The target is the Minor tail protein, with this sequence: MRLTARSTMVDFELTEQDARTIQKRMKTGPVTLKVTRVQISYTYGIVAVGLDRNPGPHYTVSVSGYRMKAGMKQRESVSIHSYLRPEMPDWLEQMVVDNAPNWY

The starting design is a 64-residue minibinder: MPKKRVRTFDLSKLSPEVRAFARQQYAMIVDAYADYYGLDLTPEEKRRQTDALFRQFLADSRAQ

This is the structural model for those sequences.
Amino acid sequence: MRLTARSTMVDFELTEQDARTIQKRMKTGPVTLKVTRVQISYTYGIVAVGLDRNPGPHYTVSVSGYRMKAGMKQRESVSIHSYLRPEMPDWLEQMVVDNAPNWY
Amino acid sequence: MPKKRVRTFDLSKLSPEVRAFARQQYAMIVDAYADYYGLDLTPEEKRRQTDALFRQFLADSRAQ
Repeated sequence: MRLTARSTMVDFELTEQDARTIQKRMKTGPVTLKVTRVQISYTYGIVAVGLDRNPGPHYTVSVSGYRMKAGMKQRESVSIHSYLRPEMPDWLEQMVVDNAPNWY
Repeated sequence: MPKKRVRTFDLSKLSPEVRAFARQQYAMIVDAYADYYGLDLTPEEKRRQTDALFRQFLADSRAQ
């Protein structure tokens, strides 16, 4: 039986009341972002061609937010791929677990 | 109260929508590598790497 390659994307818009933050590594050191959006893509199959042809499930997370620089909001993002076994804040790890589709 | 939206893509079909989604995924993979290894890639360098991965994906899809 051949498994059908598929991907499910879950997209969250967050507000100040959600009060979520994430650190992004930059050349000047870690910077804390106030999170405004989380986009999680769950994939089974071929999307990982560039890393290793792992046929199992993978996820990619895009965390968008902002930092204050010179009194103004500067938009920044952090991208995460499960193959790299990244460290994530607990709230984000829980979000990834909680929203995985049934087939994942 | 986060607003949640969900979309599902059948990656065995290369419709324009699926191709756009796949290219976006490779762009995110390039970003994730840059973030993980602390690479300071310019937008042009990221685009070039994304395009290379996406072309390989298309070639692999045609070989099946």

All structures and binding effects described here are computed, not measured.

The starting design is our first reference, and its F57, in the second helix, only grazes the target's I46. Would you agree that F57L makes a better binder? The prediction disagrees: it binds worse. The variant cannot be placed reliably on the target. So faint a contact hardly explains that, though the ring may help support the binder's own fold.

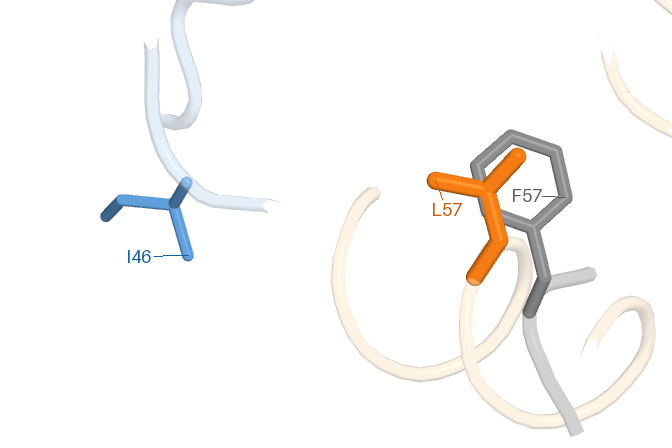
F57L beside the target's I46, with the old side chain in gray, the new one in orange and the target in blue. Dashes in these pictures mark polar contacts in a single prediction; some don't hold up in repeat predictions, and the text doesn't count them.

F9, on the binder's strand, shares a backbone hydrogen bond with the target's S7. With F9N, would the complex be more or less stable? Far less stable, by the prediction, and no dependable binding arrangement emerges. Asparagine could make the same backbone bond, so the likely problem is trading a large hydrophobic ring for a small polar group.

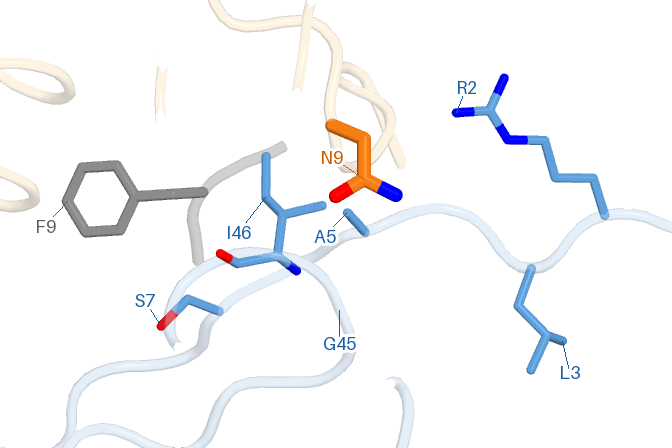
F9N overlaid on the reference's pose, with target residues R2, L3, A5, S7, G45 and I46.

In the binder's first helix, F21 rests against the target's S7 and M9. What is the net effect of F21V on binding? Essentially none is predicted, so the reference stays. Valine makes no lasting contact, but the binder's F9 now leans on target M9, and its Q25 hydrogen-bonds to target S7 and T43. These gains may offset the missing ring.

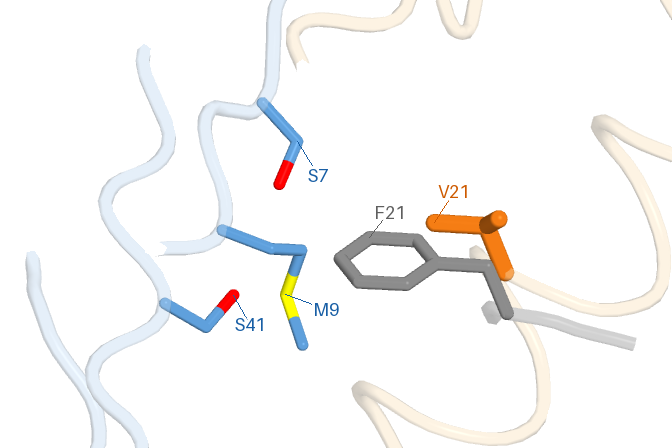
F21V with the target's S7, M9 and S41.

The binder's strand residue T8 hydrogen-bonds to the target's own T8. Is the T8D variant a better binder? Yes, it is predicted to bind better, and it becomes the reference. Aspartate keeps the hydrogen bond, while the neighboring binder residue R7 settles against target M9. A carboxylate is a strong acceptor for a threonine hydroxyl, which may secure the paired strands.

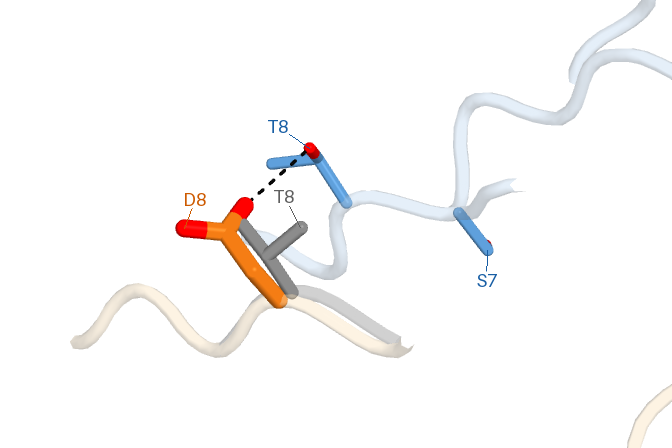
T8D with the target's S7 and T8.

M28, in the binder's first helix, lies against the target's S62. Would M28I make the complex more or less stable? More stable, the prediction says, and this design, carrying both T8D and M28I, becomes the reference. Isoleucine contacts target T60 as well as S62. Elsewhere, the binder's F21 meets target S41 and its Q64 meets target R2, while its Y36 loses a backbone hydrogen bond to target R25. A branched, less flexible side chain plausibly sits more snugly on this target strand.

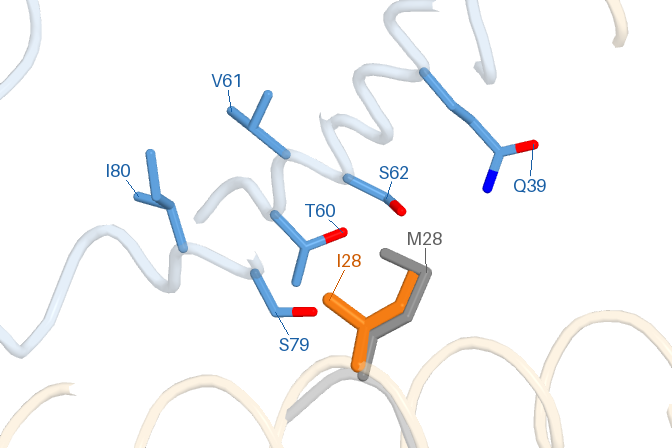
M28I with the target's Q39, T60, V61, S62, S79 and I80.

On the binder's strand, K4 lies along the target's V10 and F12 and hydrogen-bonds to its N99. Does K4R bring a net gain or loss? Neither, in the modelled binding. Arginine preserves those contacts, and the binder's D60 gains a salt bridge to target R53. Either long, positively charged side chain seems to serve, and the reference keeps its lysine.

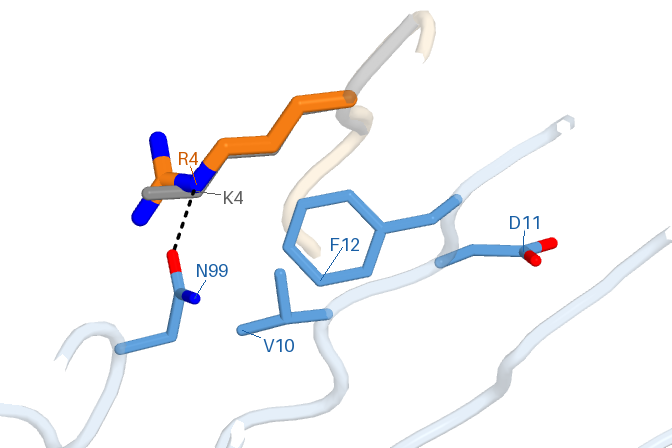
K4R with the target's V10, D11, F12 and N99.

In the current reference, the binder's F9 presses against target S7 as well as pairing with its backbone. Suppose someone claims that F9I improves binding: do you agree? The prediction says it binds worse. Isoleucine retains the backbone bond but loses the packing. The binder's D35 gains a hydrogen bond to the backbone of target S79, and its Q64 leaves target R2. Taken with F9N, this suggests that the ring's size or flatness matters beyond simple hydrophobicity.

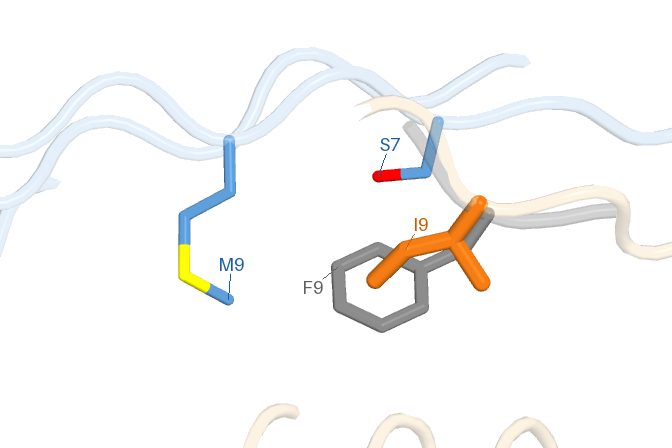
F9I with the target's S7 and M9.

P2, in the binder's opening loop, touches the target's F12, L14 and D18. If P2W went in, would the complex be more or less stable? It is predicted to be about equally stable, so proline stays. Tryptophan keeps those partners and also reaches target R20, V38 and M95. The binder's M1 adds a backbone hydrogen bond to target T15, and its Y33 meets target H81. The contacts don't explain why this broader footprint brings no benefit.

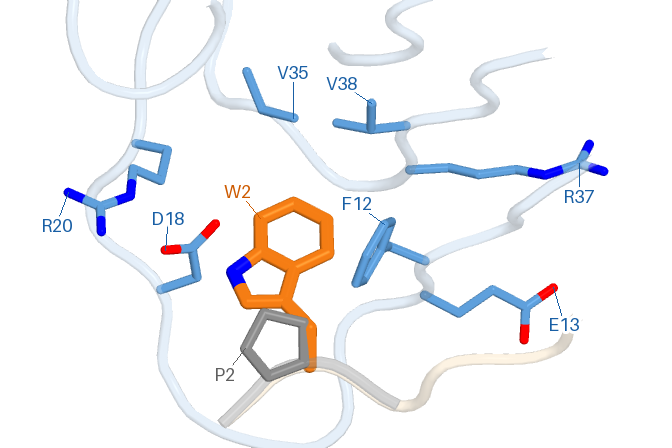
P2W with the target's F12, E13, D18, R20, V35, R37 and V38.

The binder's D8 hydrogen-bonds to target T8 from within the paired strand. What does D8P do to binding overall? A large loss is predicted, and the binder's position on the target becomes uncertain. Proline lacks the hydrogen-bonding side chain of threonine or aspartate, has no backbone NH, and probably distorts the strand.

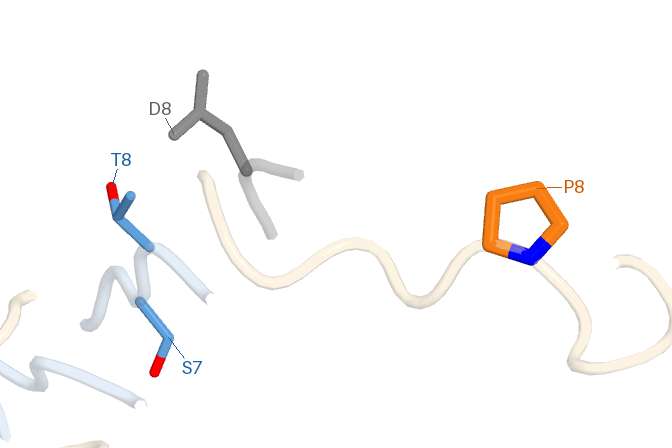
D8P overlaid on the reference's pose, with the target's S7 and T8.

Y36, late in the binder's first helix, sits against the target's L84. Does Y36E bind better than the reference? No, it is predicted to be about equal and is not kept. Glutamate still touches that leucine, while the binder's Q24 gains a hydrogen bond to target Q39 and its Y26 contacts target V49. An aromatic ring appears optional here.

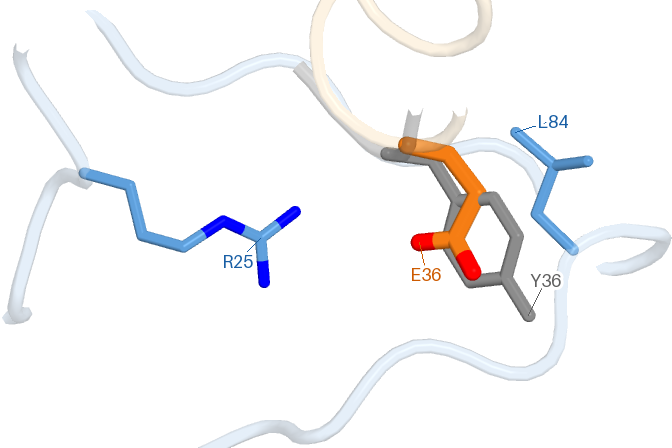
Y36E with the target's R25 and L84.

One helical turn earlier, the binder's A32 nestles against the target's S79 and I80. Would A32Q stabilize or destabilize the complex? The computed complex is far less stable. Glutamine extends the contacts to target H81 and L84, while the binder's Q64 loses target R2. The likely trouble is crowding: a longer, polar side chain is wedged where alanine lets the helix sit close.

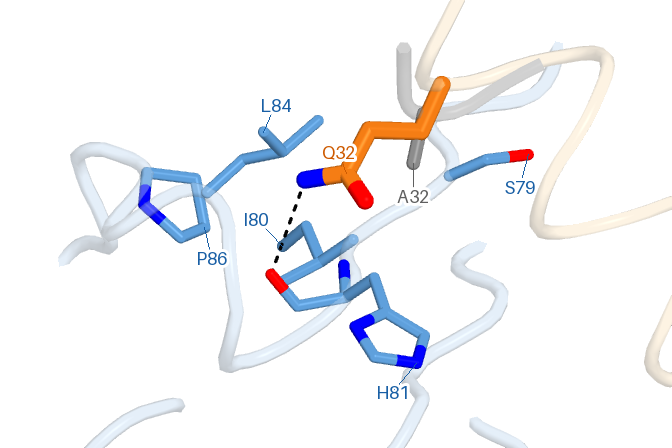
A32Q with the target's S79, I80, H81, L84 and P86.

S12, in the loop after the binder's strand, lightly brushes the target's R2, L3 and A5. What is the net effect of S12D? Predicted binding hardly moves, and serine stays. Aspartate only skims target T4 and A5; the binder's D60 gains a salt bridge to target R53, and its Q64 parts from target R2. This position is probably too peripheral for the substitution to matter.

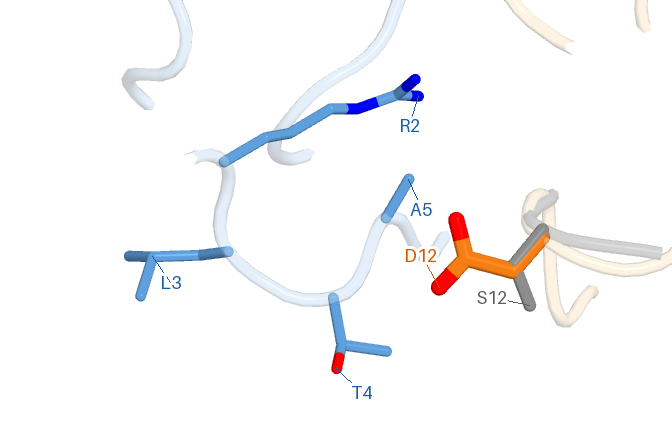
S12D with the target's R2, L3, T4 and A5.

The binder's strand residue R7 pairs with the backbone of target M9 and also rests against that residue. Would you back the claim that R7H is a better binder? The prediction puts it about level, leaving the reference unchanged. Histidine maintains both interactions, which suggests that arginine's length and charge are not essential.

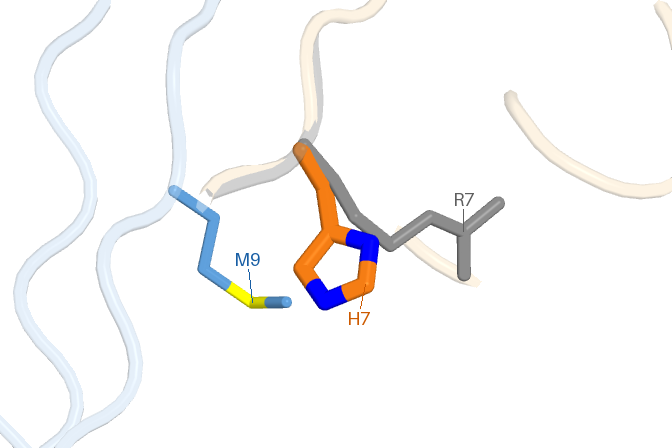
R7H with the target's M9.

D10, at the end of the binder's strand, makes only glancing contact with target A5. Is the complex more or less stable with D10M? Much less stable, as modelled, with no trustworthy placement of the binder. The old contact doesn't account for this. Aspartate may help shape the binder's adjoining loop in a way that methionine cannot.

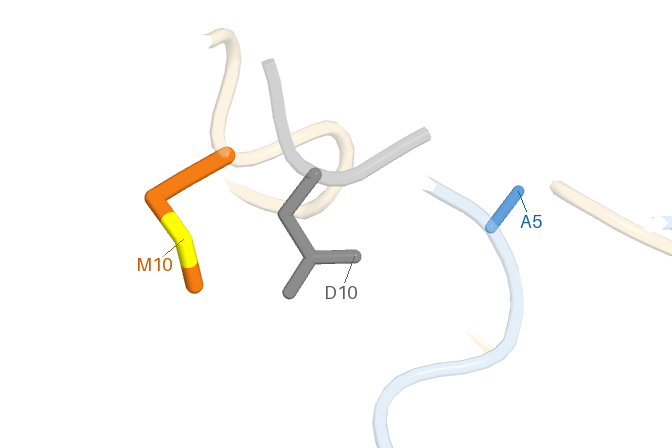
D10M with the target's A5.

The binder's F9 holds target S7 through both backbone pairing and packing. Does F9Y yield a net gain or loss? No net effect is predicted, so phenylalanine remains. Tyrosine keeps both interactions, though the binder's Q64 slips away from target R2. Since asparagine and isoleucine fall short, an aromatic ring seems to be what this position needs.

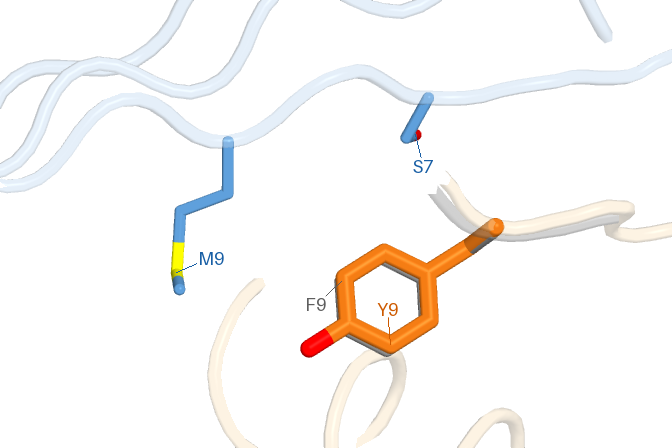
F9Y with the target's S7 and M9.

D35, in the binder's first helix, just reaches the target's S79. Is it fair to call D35E a better binder? No, its predicted binding is about the same, and it is set aside. Glutamate brushes target K24 and R25 instead, apparently too loosely to profit from their positive charges.

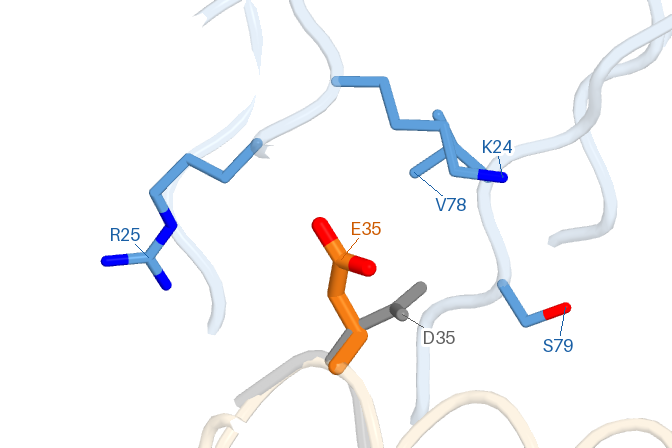
D35E with the target's K24, R25, V78 and S79.

The best design overall carries T8D and M28I, and it is predicted to bind far better than the start, with a confidently modelled interface: MPKKRVRDFDLSKLSPEVRAFARQQYAIIVDAYADYYGLDLTPEEKRRQTDALFRQFLADSRAQ

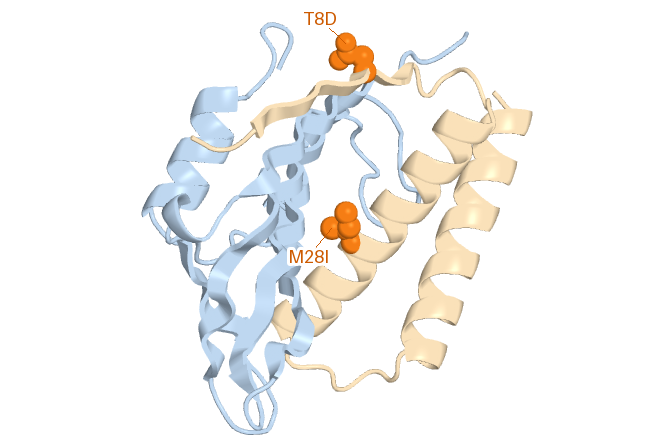
The final complex, with the target in pale blue, the binder in pale orange, and the T8D and M28I side chains as orange spheres.

So what does this target want? The predictions favor a binder strand that pairs with the target's N-terminal stretch, with binder K3, R5, R7, F9 and L11 making backbone hydrogen bonds to target E13, D11, M9, S7 and A5, respectively. On that strand, they prefer aspartate at position 8 and an aromatic ring at 9, while accepting lysine or arginine at 4 and arginine or histidine at 7.

The binder's first helix supplies the other main surface. Here the predictions favor branched, hydrophobic I28 against target T60 and S62, and small A32 against target S79 and I80. The binder's I29 and Y33 cover target L51, H81 and L84, though neither is varied in these designs.

Binder positions 2, 12, 21, 35 and 36 tolerate the substitutions tried, with no predicted gain. The predictions argue against proline at 8, a nonaromatic residue at 9 and a bulky polar one at 32. They also disfavor D10M and F57L, so a residue that scarcely meets the target is not necessarily free to change.